Interviewer: What surface of the target does this binder cover?

Designer: A patch made mostly of loops, mixing aromatic and acidic side chains, on an SGNH hydrolase-type esterase domain-containing protein from Bacillota. Every structure and outcome here is a computer prediction, untested by experiment.

Interviewer: The target sequence is: MKIICFGDSNTWGYDPRSYLGERYPKDVRWTGLLSALPRLEVVNCGVNGRTIPNTPARVSAACAELGRYLPADVLLVMLGGNDLLCSPDFRAENVAERMERFLRDALPRLEPGRTLLVSPPPMRPGAWVDEERLITESARLGECLARTAEVLGLEFADAAAWAPGLCFDGVHLDEAGHRAVFEGVRRALGL

The starting nanobody is: EVQLVESGGGLVQAGGSLRLSCAASGSIFSKNVMGWYRQAPGKQRVVVASISTSGFTFYSNSVKGRFTISRDNAKNTVYLQMNSLKPEDTAVYYCWLSNEPTDNYWGQGTQVTVSS

Predicted structure:
Amino acid sequence: MKIICFGDSNTWGYDPRSYLGERYPKDVRWTGLLSALPRLEVVNCGVNGRTIPNTPARVSAACAELGRYLPADVLLVMLGGNDLLCSPDFRAENVAERMERFLRDALPRLEPGRTLLVSPPPMRPGAWVDEERLITESARLGECLARTAEVLGLEFADAAAWAPGLCFDGVHLDEAGHRAVFEGVRRALGL
Amino acid sequence: EVQLVESGGGLVQAGGSLRLSCAASGSIFSKNVMGWYRQAPGKQRVVVASISTSGFTFYSNSVKGRFTISRDNAKNTVYLQMNSLKPEDTAVYYCWLSNEPTDNYWGQGTQVTVSS
């Protein structure tokens, strides 16, 4: 089974406690834990700071990036947190609308065997999460993205249900959080 | 393209106090986070305290109640008041600025040594 994980810094495995902004080791980050399962090939397409592709050029670039690893049995998409962080007026509905537009364009081009949409971990108070909107709207992403998955006929999982641990910044997974995401993704995929 | 200049480290006896300061210059975003990491010999560099431009603070459990972080946004300067110092606080302290959650800059570090 080949899985492509399309995501941001929480997929890439960014460790904000490292002085160089380094990556968690492969045996700590959830994509690496997943790749240790028998007969599983995991392609980590996480990029620090990634938002949902929202222009024709950005969608084409995402499809070209992912296309290098096709065919794939599963495309896993976990994005939306940076959309809230980078767009001060954004609410969960804006993120979900952006996700729907992206996937309607990208999925016919990519044709993965399965698509799993994962709502990202809700934000908590922290160094980068100092306003109510980020806490409130990130908590609502699961509800909104579940509707997006339903409309598009996709499989869905909500990282909020896994209670993943976060670092001091209120945004990035800690080691326990990476393990919680690994276990949740494993179950969602029937592995 | 962010420069960070620390000052205020040194040698102090247990129970004493020190004040660190750090001035940032260069390409600094209007919303940012400043703070301090520290690295003891043979250990990982870890976050000590942070403060956002809106004044939201974070303290690691090991320093909460003893250390106070503050900032002057007009000068892009962060301060760490360290009271009730313990030998376990001995480390190189690094000033830190983050323009975006994954875009970080560190100073050269200043030694703090707490003797028993």

Numbering is sequential along each chain, with no antibody scheme. Each trial modifies the incumbent, the best design so far. What does F56L do in CDR2?

Designer: F56 rests against target P125, G126 and D130. Leucine is expected to reduce affinity. The variant has no reliable pose, but leucine may cover that loop less well than a flat ring.

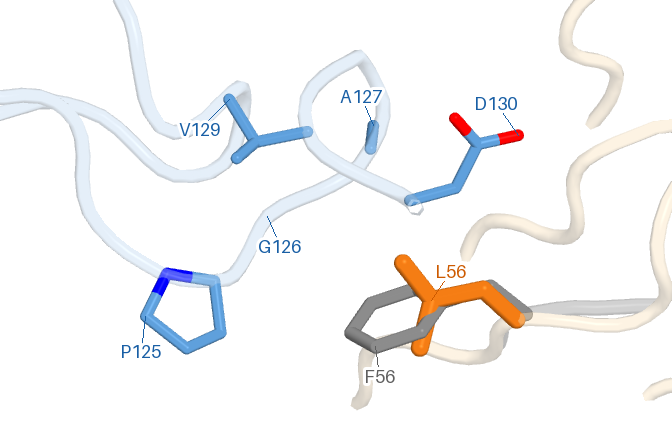
F56L, with the old side chain gray, the new one orange, and target residues including P125, G126 and D130 blue. Here and below, any dashes link polar atoms that lie close in one sampled model; some don't hold up in repeat predictions, and the text doesn't count them.

Interviewer: What about P101F in CDR3?

Designer: P101 lies against target W128, and its backbone hydrogen-bonds to target Y14. Computed binding goes down sharply. The new contacts are uncertain; losing proline's rigidity may loosen the loop.

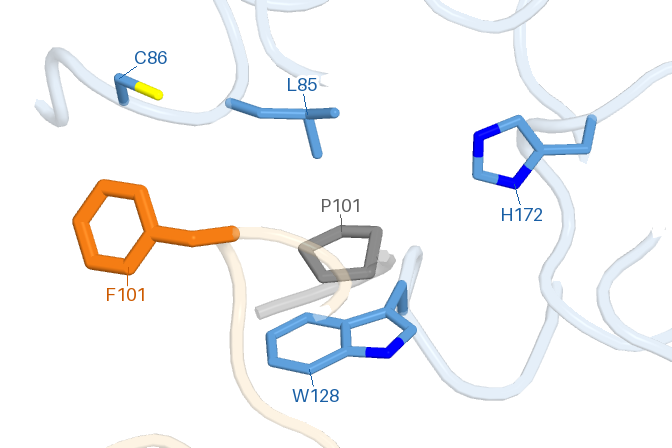
P101F laid onto the earlier pose, near target L85, W128 and H172.

Interviewer: And P101W, replacing the same contacts?

Designer: It is far inferior by the score, with no dependable pose. A bigger ring apparently cannot stand in for proline beside target W128.

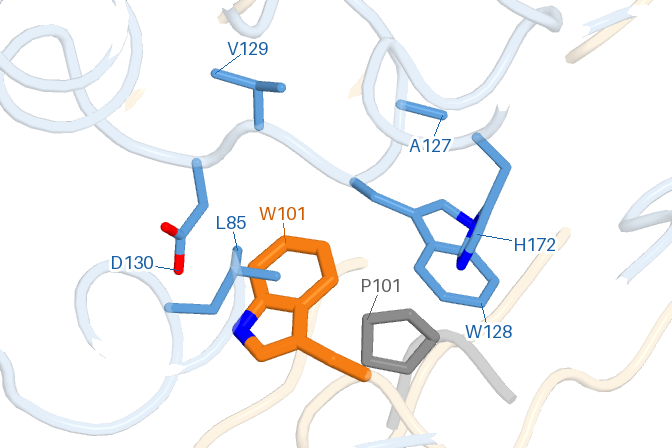
P101W with target L85, W128 and H172.

Interviewer: How does N99S fare, also in CDR3?

Designer: N99 only grazes target W128. Serine is predicted to diminish binding. The pose is uncertain, and so faint an original contact doesn't explain the loss.

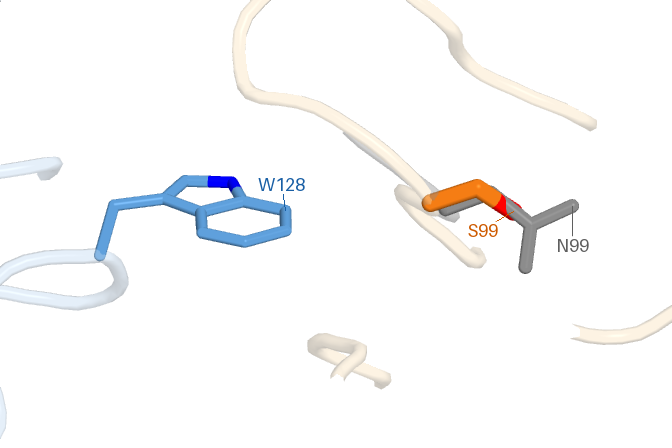
N99S beside target W128.

Interviewer: What happens with N32D in CDR1?

Designer: N32 also just brushes target W128. Computed binding goes down. No trustworthy pose emerges, though added negative charge may be unwelcome near target D130 and E131.

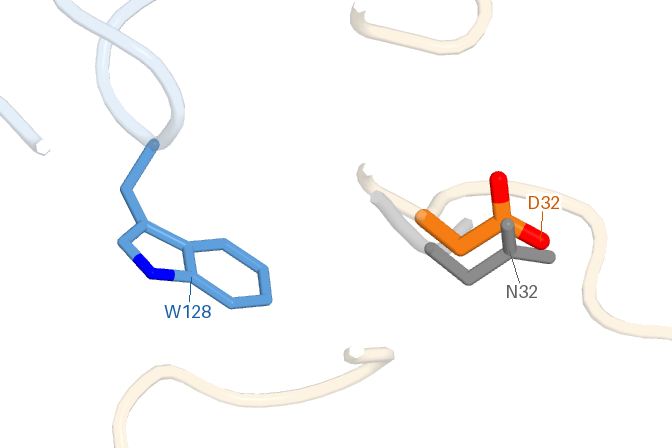
N32D beside target W128.

Interviewer: What does P101N do?

Designer: It replaces the proline touching target Y14 and W128, and is expected to reduce affinity greatly. Its contacts are unresolved, but asparagine is modest in size, so aromatic bulk seems an incomplete explanation at this position.

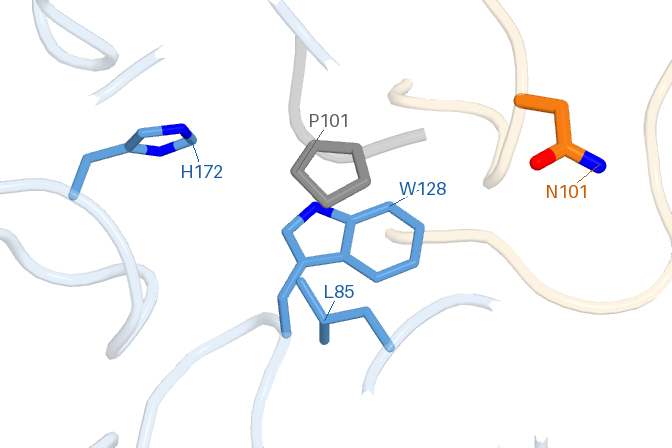
P101N laid onto the earlier pose, near target L85, W128 and H172.

Interviewer: How about the pair S54K/S98Y?

Designer: S54 in CDR2 hydrogen-bonds to target D130, while S98 in CDR3 hydrogen-bonds to and sits against target W128. The pair is far inferior by the score and cannot be placed reliably. Larger side chains might disrupt either bond, but neither substitution can be blamed alone.

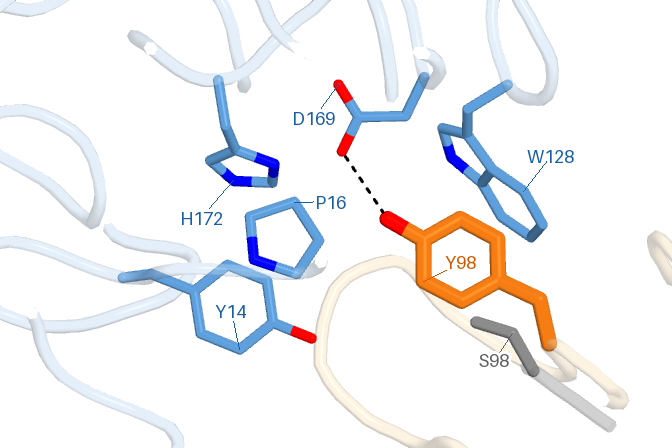
S98Y with target Y14, W128 and H172.

Interviewer: And S54D by itself?

Designer: It replaces that serine bonded to target D130, and is predicted to diminish binding severely. Without a dependable pose, repulsion between the two carboxylates is a reasonable inference.

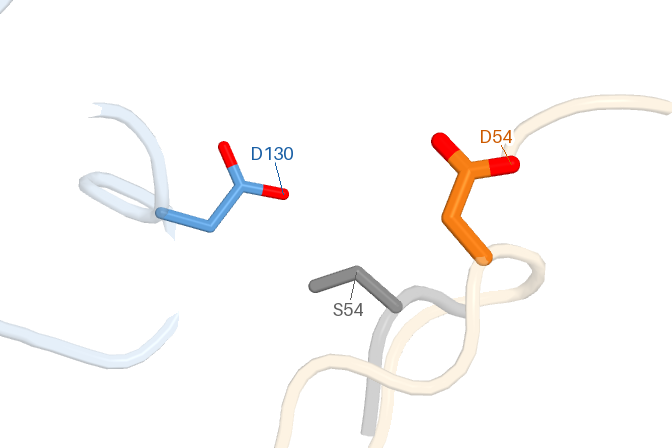
S54D beside target D130.

Interviewer: What comes of F56D/P101W?

Designer: F56 covers target P125, G126 and D130, and P101 meets target Y14 and W128. Computed binding goes down steeply, leaving the contacts unclear. P101W alone is already costly, so the aspartate's share is unknown.

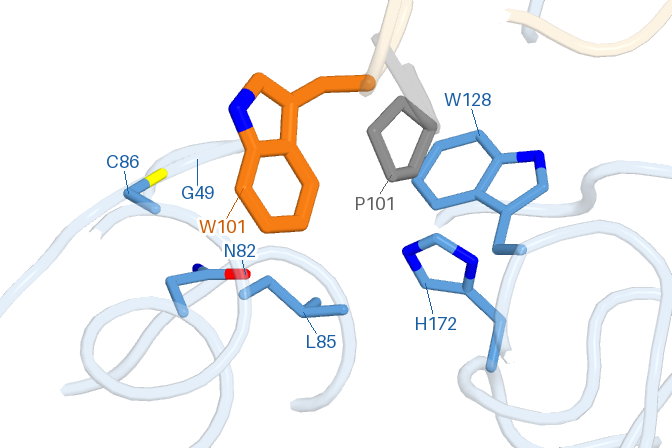
P101W from this pair, with target N82, L85 and W128.

Interviewer: What about a small residue, P101S?

Designer: Again the proline's contacts with target Y14 and W128 are at stake. The variant is far inferior by the score and has no convincing pose. Small and large replacements both suffer, which suggests that proline's hold on the backbone matters.

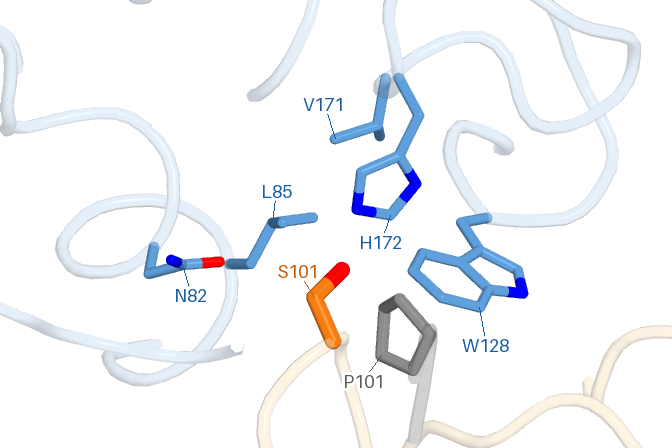
P101S with target L85, W128 and H172.

Interviewer: And F58I/P101F?

Designer: F58 in CDR2 leans on target F168, as P101 does on target W128. The pair is expected to reduce affinity greatly. Its contacts are uncertain, and P101F could account for the loss, so this says little about isoleucine.

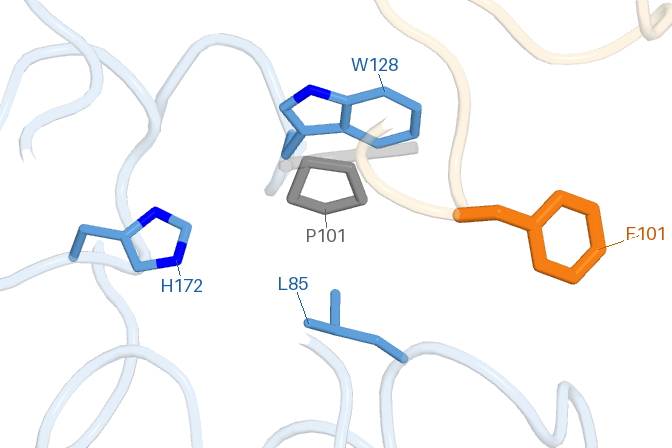
P101F from this pair, laid onto the earlier pose near target L85, W128 and H172.

Interviewer: How does E100D/P101R do?

Designer: E100 in CDR3 skims target W128, next to the proline's closer contact. Computed binding goes down a long way, with no reliable placement. Losing proline is the likeliest cause, although neither substitution is isolated.

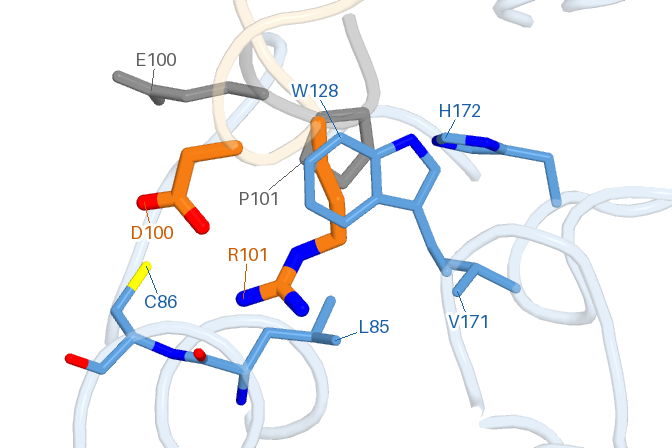
E100D/P101R laid onto the earlier pose, near target L85, W128 and H172.

Interviewer: What does S54N bring?

Designer: In the incumbent, still the starting design, S54 hydrogen-bonds to target D130. Asparagine is predicted to boost binding and is carried forward. It keeps the bond and also nestles against D130, as binder S52 now does. A neutral amide can donate a hydrogen bond to the carboxylate, which probably explains why it suits this site where the similarly shaped aspartate does not.

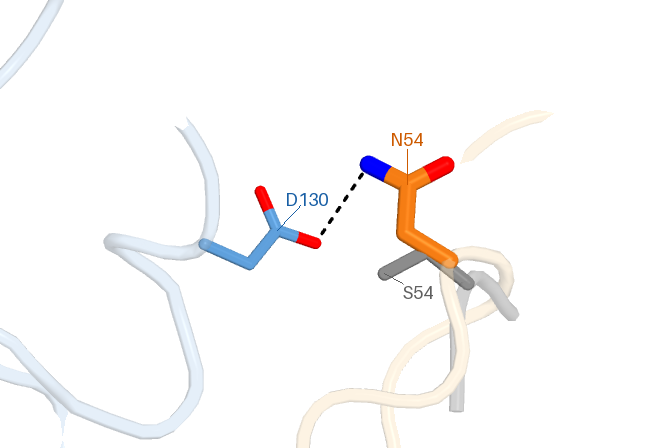
S54N beside target D130.

Interviewer: On that background, what about F58W?

Designer: F58 contacts target F168. Tryptophan is superior by the score and joins the incumbent. It still rests on F168, perhaps gaining from its broader ring, although binder S98 loses its hydrogen bond to target W128. The contacts alone don't clearly explain the gain.

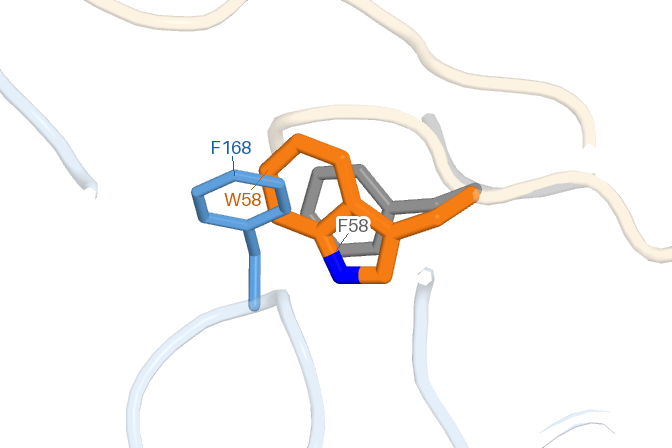
F58W beside target F168.

Interviewer: And W58V/E100T?

Designer: W58 sits on target F168, and E100 lightly brushes target W128. The pair is expected to enhance affinity, and both substitutions are kept. V58 touches target G126 instead, while T100 remains marginal. Binder framework residue Y37 now meets target F168, and binder S98 regains its bond to W128. Valine may let the interface settle differently, or removing a negative charge may help; the credit cannot be divided.

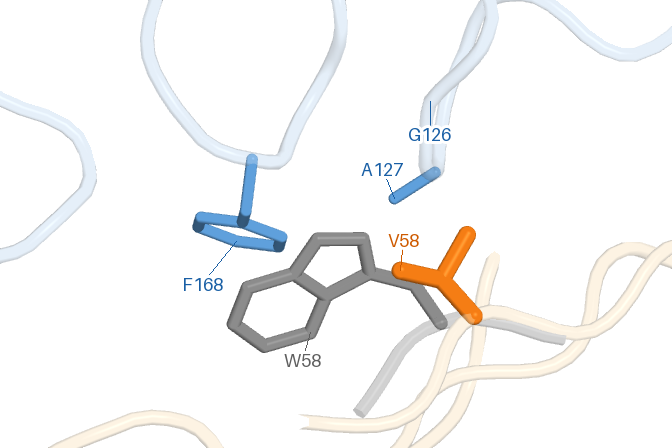
W58V with target G126, A127 and F168.

Interviewer: What happens with S52R in CDR2?

Designer: S52 hydrogen-bonds to target D130 and lies close against it. Arginine is predicted to diminish binding greatly, so the incumbent stays. R52 forms a salt bridge with D130 and touches target W128, but binder K31 loses its contact with W128 and its salt bridges to target D130 and E131. Arginine seems to displace a lysine that already serves this patch well.

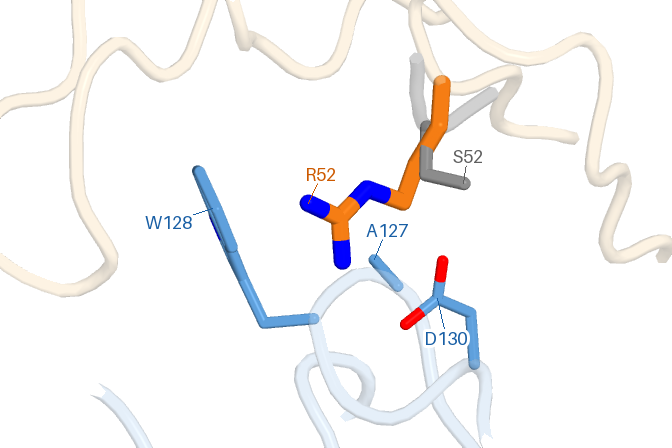
S52R with target A127, W128 and D130.

Interviewer: How about V33I in CDR1?

Designer: V33 fits against target A127 and W128. Isoleucine is inferior by the score. It keeps both contacts, but binder Y37 loses target F168, so the extra carbon may nudge the surfaces out of alignment.

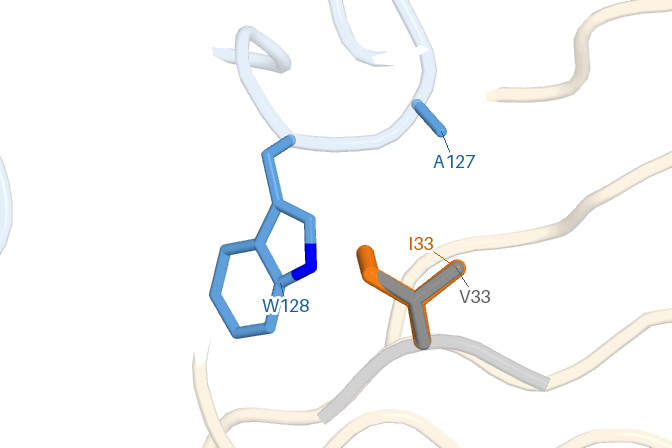
V33I with target A127 and W128.

Interviewer: Which design is best overall?

Designer: The one carrying S54N/F58V/E100T relative to the start. It is far superior to the starting design by the score, and its interface is confidently predicted.

Its sequence is: EVQLVESGGGLVQAGGSLRLSCAASGSIFSKNVMGWYRQAPGKQRVVVASISTNGFTVYSNSVKGRFTISRDNAKNTVYLQMNSLKPEDTAVYYCWLSNTPTDNYWGQGTQVTVSS

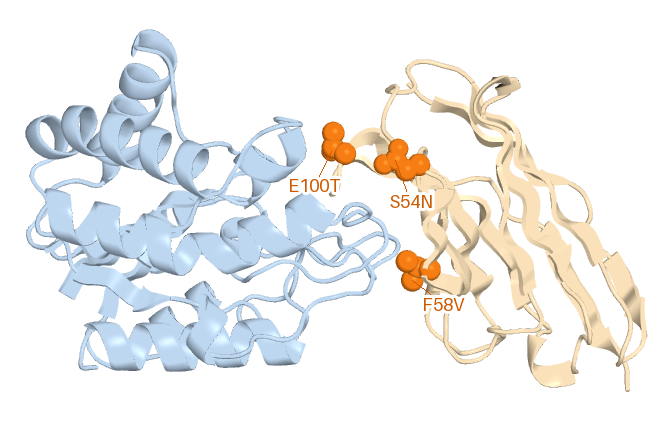
The whole final complex, with the target pale blue, the binder pale orange and side chains that differ from the start as orange spheres.

Interviewer: What does this target want from a binder?

Designer: Around target D130, the predictions favor compact, neutral hydrogen-bond donors, binder S52 and N54, with binder K31 supplying the positive charge for target D130 and E131. Binder F56 is preferred to leucine over the same loop. Target W128 is held by binder V33, S98 and P101, and every replacement tried for that proline lowers predicted binding sharply.

Target F168 meets the binder's hydrophobic Y37, V47 and W96. Binder position 58 seems adaptable, accepting tryptophan, or valine alongside T100. Binder T102 and N104 engage target Y14, and binder R45 and W106 cover target Y19, though no trial probes those contacts.

The predictions argue against an acid at binder position 54, arginine at 52 and extra bulk at 33. They also favor keeping binder N32 and N99, faint as their contacts are.